The target is a DUF3179 domain-containing protein from Streptomyces.

Target sequence: MLARDRSGRLADKDVVVGVRRGPHRLAISKERIEREGSVRAELGGAPVTVRWDRNLGTARSARDSDRDPAEAFDAMWFAWYAFYPDTRVLP

Starting nanobody, numbered sequentially along the chain: QVQLQESGGGLVQAGGSLRLSCAVSGIDAKYATVYWYRQAPGKQRELVAIIFNYDPAAYADSAKGRFTISRDNTKNTVYLQMDNLKPEDTAVYYCNALRGNTEYWGQGTQVTVSS

The predicted pose of the binder on its target:
């Protein structure tokens, strides 16, 4: 049985862009990234930027970090949380 | 129009293998996150495996070590390789794709594992 987030910070079917850098995980509301064009955060002691790509209809990690590049993925919130329950979250 | 079509199900002896396919049309599967679910009779649908856009995978505990999800971008198809099958793997298997904020579902393929 999959663990569920009970905090109410995101709904189960909300779409996030999940970001990984080494052992560190961050989920960012996809609606927020689309609305703002890009979102910058700290992850694993270094900045990460995710930028909306209109052609893809999703966000990508920006190529502005040369060390420990972050990977960005689309997921429904419930699925991201089930596999990464210690994830940080930007709703 | 986006369509997902599962295939590759069937009857197999315990210990055997099957490869399920989820053929995707109308979107480029490389940019979608694709989920495999299964639902056994009288049970809730359960998530089995995920392949995220750009290819990393995650697996439910029941699937780890036995199942492998993969994508062939030249065929726009996602696969679920199922090895060492057990009777408890008997279920209808569904693929589901998330692109943007929209889910798309296939119709399912039956997998039956006999003891």
């Amino acid at each position: 049985m999959l663990a569920r987030d009970r905090s109410g910070r995101l709904a189960d079917k909300d779409v996030v862009v999940g970001v990984r850098r080494g052992p560190h995980r961050l989920a960012i509301s996809k609606e927020r990234i689309e609305r703002e064009g890009s979102v910058r955060a700290e992850l694993g002691g270094a900045p990460v930027t995710v930028r909306w790509d209109r052609n893809l209809g999703t966000a990508r990690s920006a190529r502005d970090s040369d060390r420990d590049p972050a990977e960005a993925f689309d997921a429904m919130w419930f699925a991201w949380y089930a596999f990464y329950p210690d994830t940080r979250v930007l709703p | 129009q986006v369509q997902l079509q599962e295939s590759g199900g069937g009857l197999v002896q315990a210990g055997g293998s099957l490869r399920l396919s989820c053929a995707v049309s109308g979107i480029d599967a490389k940019y979608a996150t694709v989920y495999w679910y299964r639902q056994a009779p009288g049970k809730q649908r359960e998530l089995v495996a995920i392949i995220f856009n750009y290819d990393p995978a995650a697996y439910a505990d029941s699937a780890k070590g036995r199942f492998t999800i993969s994508r062939d971008n030249t065929k726009n198809t996602v696969y679920l390789q199922m090895d060492n099958l057990k009777p408890e793997d008997t279920a209808v298997y569904y693929c589901n794709a998330l692109r943007g904020n929209t889910e798309y579902w296939g119709q399912g393929t039956q997998v039956t594992v006999s003891s």

Every structure and outcome described here is a computational prediction, not a measurement.

The first trial makes two substitutions in the binder, Y35S and N53G. Y35, in CDR1, hydrogen-bonds to the backbone of the target's M76 and rests against M76 and A79, while N53, in CDR2, bonds to the backbone of D74. The variant comes out far behind in the prediction, with no reliable placement on the target. Serine is probably too short to replace tyrosine and glycine has no side chain, but either loss could be responsible.

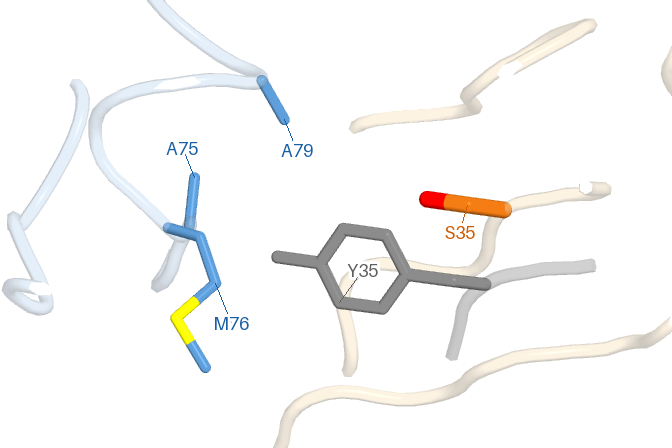
Y35S beside the target's A75, M76 and A79, with the old side chain gray, the new one orange and target residues blue. Each close-up shows one of several predicted models, with close polar atoms joined by dashes; the text counts only contacts that most of the models share.

A58K lengthens a CDR2 residue that touches the target's F83. Predicted affinity is essentially unchanged, and the starting design remains the parent. The lysine reaches L2 as well as F83, and the binder's D55 also meets F83, so the site seems to have room to spare without rewarding the extra contact.

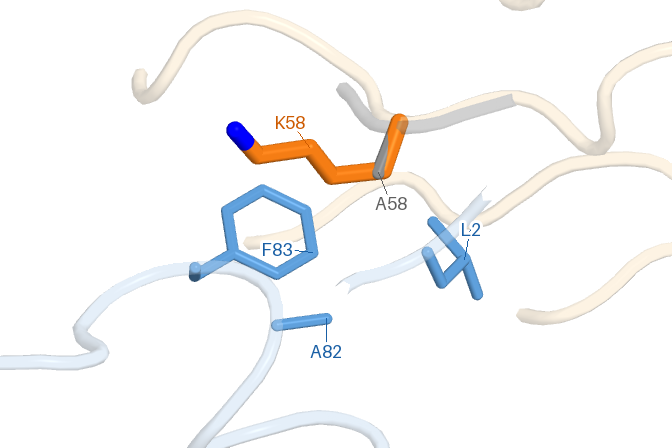
A58K near the target's L2, A82 and F83, with the old binder laid onto the new pose.

Y31V, I50Y and L98S change all three binding loops. Y31 has no steady partner, I50 leans on the target's F83, and L98 covers V15, A75 and M76. By the model, this variant is much less likely to bind, and its position is uncertain. Crowding at 50 or lost hydrophobic surface at 98 could each explain that.

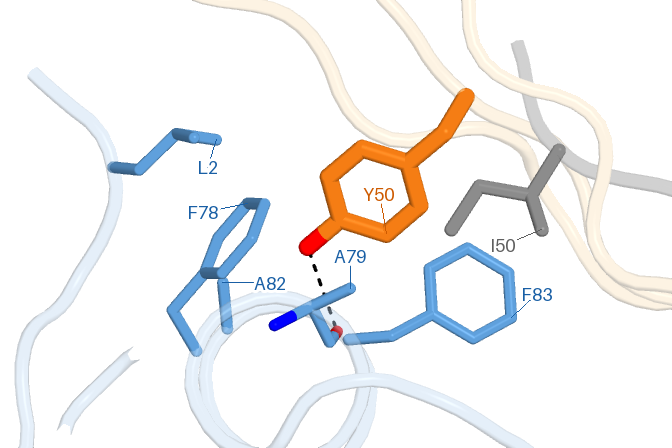
I50Y among the target's L2, F78, A79, A82 and F83.

In CDR3, N101P and E103A replace an asparagine that grazes the target's V15 and K30, and a glutamate that forms a salt bridge with K13 and lies against M76. Predicted affinity is lower, and no dependable pose emerges. Alanine cannot keep the charge pair, and proline may also constrain the loop.

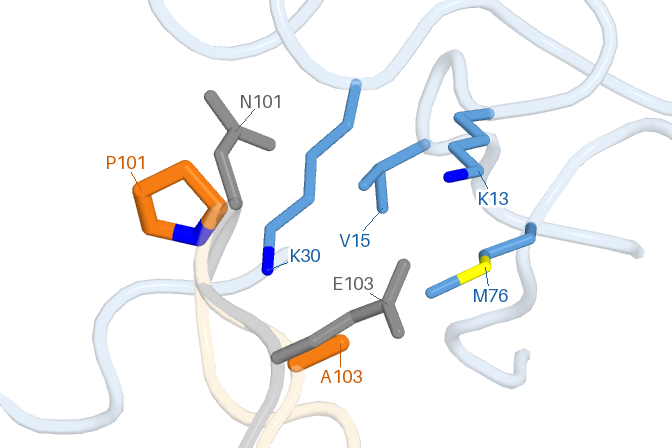
E103A and N101P with the target's K13, V15, K30 and M76.

The next trial combines Y35F, I50N and N101R, altering the residues that bond to the target's M76, touch F83 and skim K30, respectively. It falls far behind in the prediction and finds no settled pose. Each substitution is suspect: phenylalanine lacks the hydroxyl, asparagine is a polar partner for an aromatic ring, and arginine brings positive charge toward a lysine.

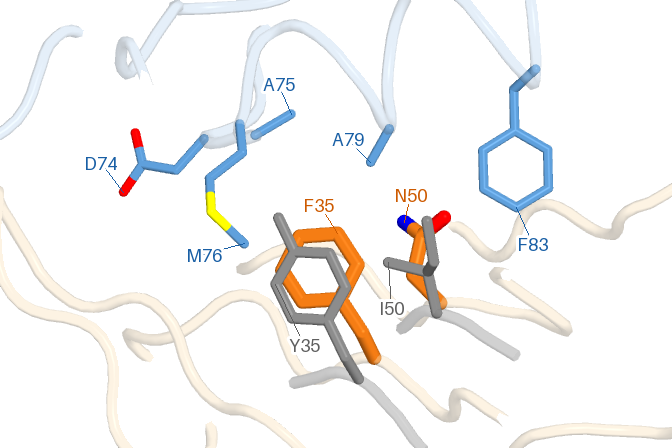
Y35F and I50N with the target's D74, A75, M76, A79 and F83.

E103Y changes only the glutamate that pairs with the target's K13 and contacts M76. The model finds binding less likely and cannot place the binder with assurance. Since neither a small nor a large neutral residue has served here, the negative charge is probably what matters.

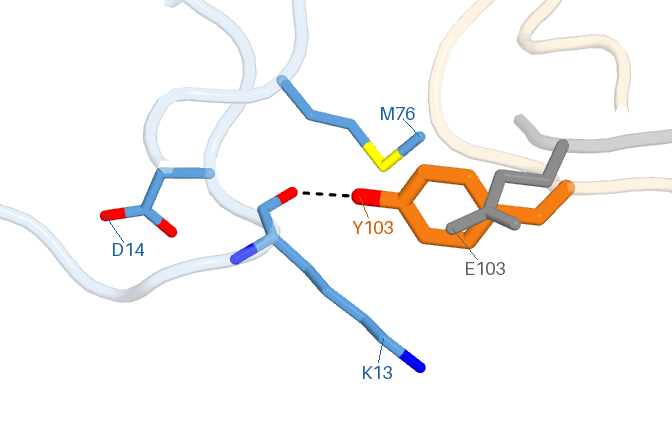
E103Y near the target's K13, D14 and M76.

G100R adds a side chain to a CDR3 glycine that only brushes the target's V15, K30 and G57. The variant comes out far ahead in the prediction and becomes the parent. The arginine hydrogen-bonds to the backbone of the target's N55, suggesting that its length lets it anchor CDR3 to a loop that glycine could not grip. Replacing glycine may also make CDR3 less floppy.

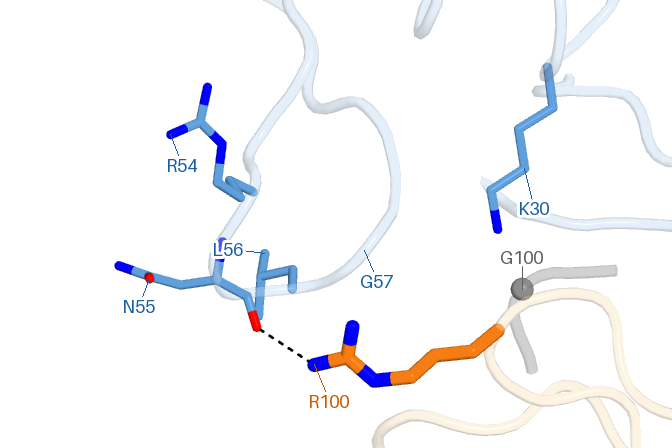
G100R with the target's K30, R54, N55, L56 and G57.

I50V, Y54G and P56A shrink three CDR2 residues. I50 meets the target's F83, Y54 lightly touches L56 and R60, and P56 sits against R20 and F73. Predicted affinity is lower than the parent's. Valine still reaches F83, but alanine keeps F73 without R20, and glycine hardly engages the target. Together the smaller residues probably fill the interface less well.

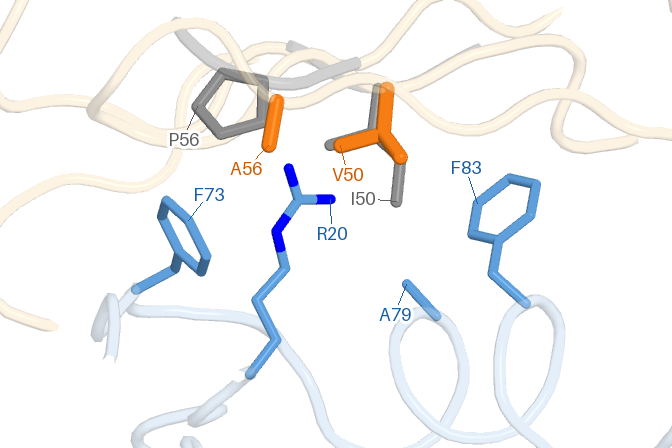
P56A and I50V with the target's R20, F73, A79 and F83.

Y59F and N101F introduce two phenylalanines. Y59 is at the fringe of the target's F83, while N101 now contacts V15 and K30 and hydrogen-bonds to K30. By the model, the variant is more likely to bind, and both substitutions are carried forward. F59 remains peripheral, whereas F101 spreads across V15, K30, E31, E34 and W52. The binder's R100 gives up its bond to N55 but gains a backbone bond to K30 and contact with G57. The broad fit of F101 is the likelier cause, though this trial does not isolate it.

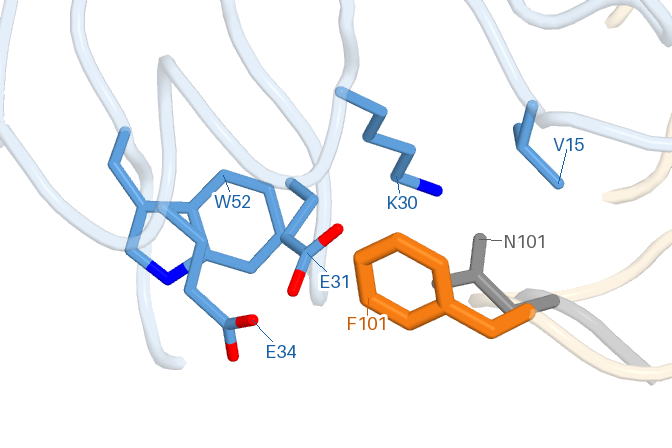
N101F among the target's V15, K30, E31, E34 and W52.

Y54K replaces a CDR2 tyrosine with only glancing contacts to the target's L56, T58, A72 and F73. Predicted affinity is much lower. The lysine settles against F73, but other binder residues lose contacts: Y31 with L56, N53 with D74, and P56 with F73. The tyrosine may help hold its neighbors in place, a role its own light contacts would not reveal.

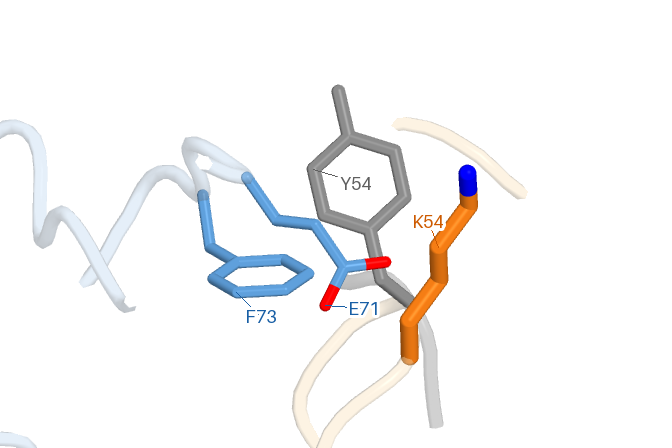
Y54K near the target's E71 and F73, with the old binder laid onto the new pose.

T33S, F52Y and N96W come next. T33 bonds to the backbone of the target's D74, F52 nestles among F73, A75 and W80, and N96 just reaches M76. The prediction puts this variant far behind. Serine keeps the bond, but Y52 loses A75 and W96 finds no stable partner. The binder's Y31 and Y35 also lose their packing against L56 and M76, respectively. Added bulk at 52 or 96 may disturb a close fit.

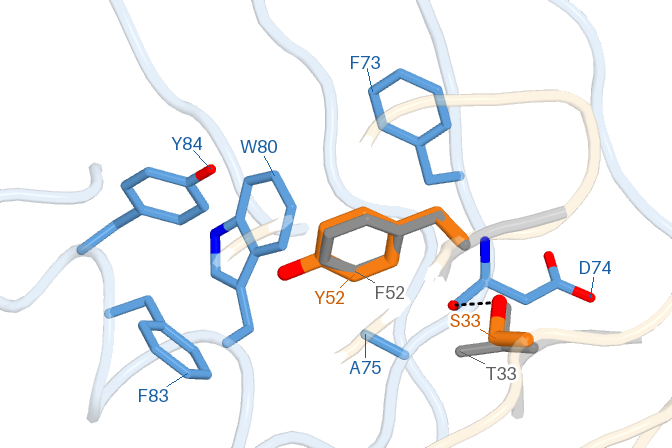
F52Y and T33S with the target's F73, D74, A75, W80, F83 and Y84.

F52L and N53T alter that same phenylalanine, lodged by the target's F73, A75 and W80, and the adjacent asparagine, which touches D74 and bonds to its backbone. Binding is much less likely by the model, which offers no trustworthy pose. Leucine lacks a flat ring for these aromatic neighbors, and threonine may not reach the backbone, but the effects cannot be separated.

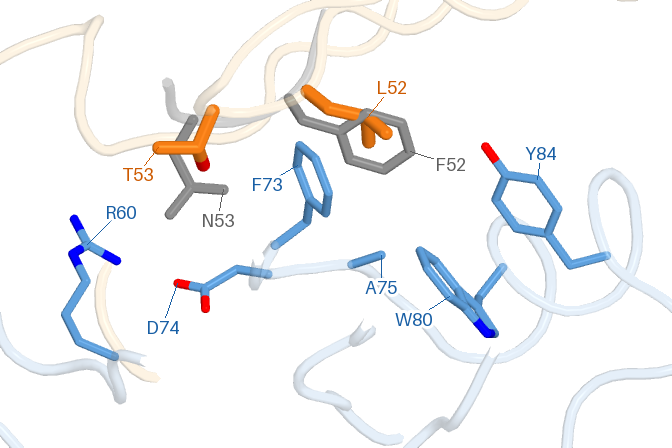
F52L and N53T with the target's R60, F73, D74, A75, W80 and Y84.

N53R, Y54L and L98F replace the asparagine bonded to the target's D74, the tyrosine skirting L56 and F73, and the leucine lying over V15, D74 and A75. Predicted affinity is far lower, and the docking is unresolved. Larger residues at 53 and 98 may not fit along the target's strand, and losing Y54 was already costly by itself.

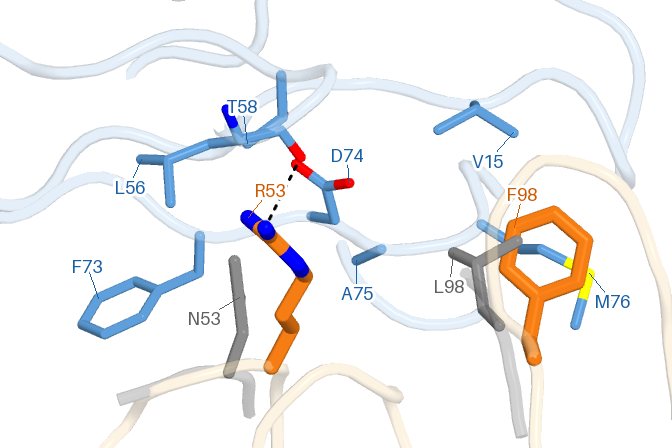
L98F and N53R with the target's V15, L56, F73, D74, A75 and M76.

P56I, F59L and R100Y are tried together. P56 contacts the target's R20 and F73, F59 grazes F83, and R100 lies on G57 with its backbone bonded to K30. The variant comes out behind in the prediction. All three new residues keep those contacts. The binder's N53 loses its packing on D74 but gains a bond to the A72 backbone, and Y54 moves against F73. The contacts do not readily explain the decline.

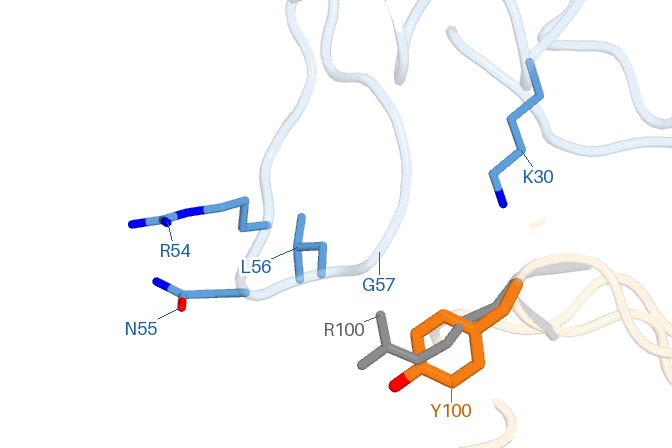
R100Y with the target's K30, R54, N55, L56 and G57.

F101G removes the ring that spans the target's V15, K30, E31, E34 and W52. On its own, this makes predicted affinity much lower. Glycine merely skims V15 and K30, and the binder's R100 trades its K30 bond for the earlier one to N55. The result supports the view that the ring drove the gain when it arrived with Y59F.

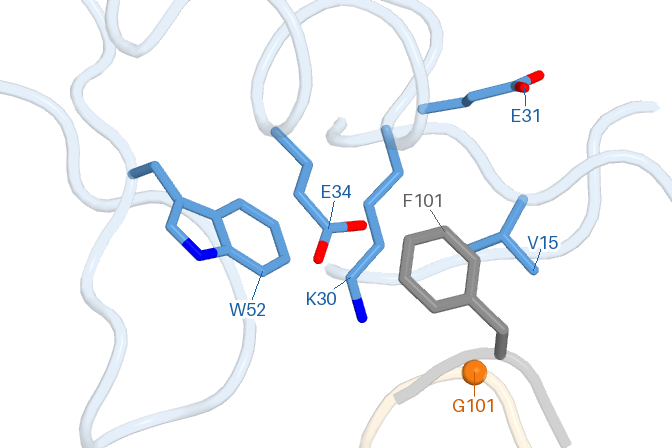
F101G with the target's V15, K30, E31, E34 and W52.

In CDR1, T33G and Y35L replace the residues that hydrogen-bond to the backbone of the target's D74 and M76, respectively. The model rates binding as far less likely and gives no firm pose. Neither new side chain can form a hydrogen bond, so the binder may lose its register along this strand.

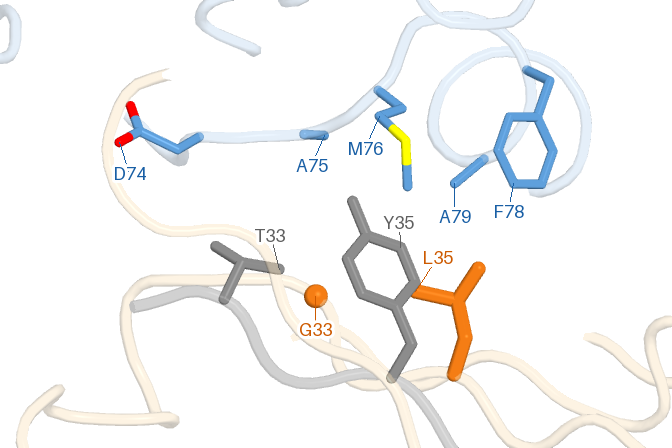
Y35L and T33G with the target's D74, A75, M76, F78 and A79.

T33F and F101D exchange the threonine bonded to the target's D74 for a ring, and the ring beside V15, K30 and W52 for an acid. The variant trails the parent in the prediction. The pose shifts, with F33 meeting A75, A79, W80 and F83, and D101 forming a salt bridge with K30. These gains apparently do not repay the loss of the ring at 101 and of the backbone bonds made by the binder's T33 and Y35.

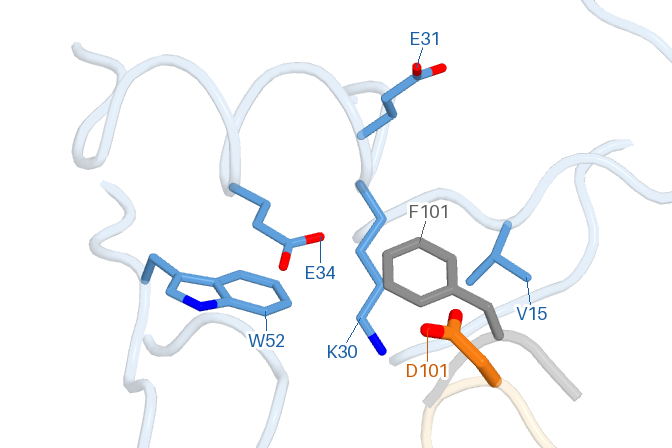
F101D with the target's V15, K30, E31, E34 and W52.

P56R, F59Y and F101I change the proline against the target's R20 and F73, the residue at the edge of F83, and the ring in the V15 and W52 patch. Predicted affinity is much lower. R56 forms a salt bridge with the target's E71 but sits close to the like-charged R20, and Y59 stays marginal. I101 retains only V15, suggesting that hydrophobicity alone does not replace the broad ring.

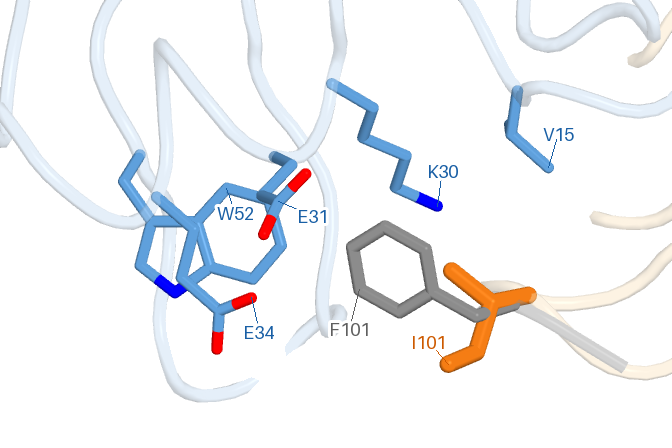
F101I with the target's V15, K30, E31, E34 and W52.

P56L, A58K and F59Y all fall in CDR2, where P56 meets the target's R20 and F73, A58 rests on F83, and F59 grazes it. This variant comes out ahead in the prediction and becomes the parent. L56 keeps both of proline's partners, K58 reaches F83 and Y84 despite the nearby charge of R20, and the binder's Y35 gains contact with F78. Fuller packing may explain the gain, but no substitution can claim it: A58K alone was neutral earlier, and the similar P56I appeared in a losing variant.

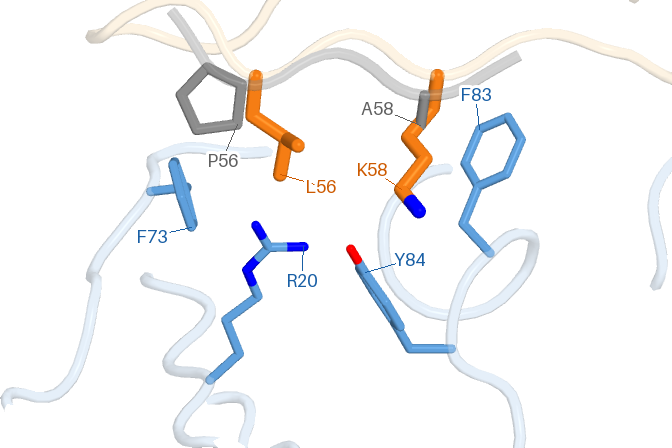
P56L and A58K with the target's R20, F73, F83 and Y84.

That design is the best overall, far ahead of the start in the prediction and with a confidently modelled interface. It carries P56L, A58K, G100R and N101F, with position 59 restored to tyrosine.

Final sequence: QVQLQESGGGLVQAGGSLRLSCAVSGIDAKYATVYWYRQAPGKQRELVAIIFNYDLAKYADSAKGRFTISRDNTKNTVYLQMDNLKPEDTAVYYCNALRRFTEYWGQGTQVTVSS

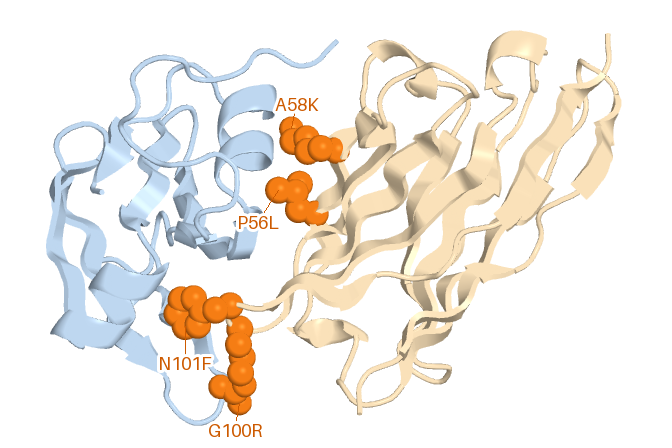
The final complex, with the target pale blue, the binder pale orange and side chains that differ from the start as orange spheres.

For this target, the predictions favor a binder that hydrogen-bonds to the backbone of D74 and M76, using small polar side chains at 33 and 53 and tyrosine at 35. Beside these, they favor hydrophobic cover: L47 and I50 on the target's F83, F52 among F73, A75 and W80, and L98 over V15 and A75. Most of these positions were changed only in combination, so their individual weights are uncertain.

The clearest predicted preferences are in CDR3: arginine at 100 to reach the target's N55 backbone, a broad aromatic ring at 101 for the patch around V15, K30 and W52, and glutamate at 103 opposite K13. In CDR2, tyrosine is favored at 54 despite its light contacts, while 56 accommodates leucine and 58 tolerates lysine. The predictions argue against removing the backbone-bonding groups, shrinking the ring at 101, neutralizing 103 or putting lysine at 54, and a new salt bridge does not rescue either variant that gains one while losing the ring at 101.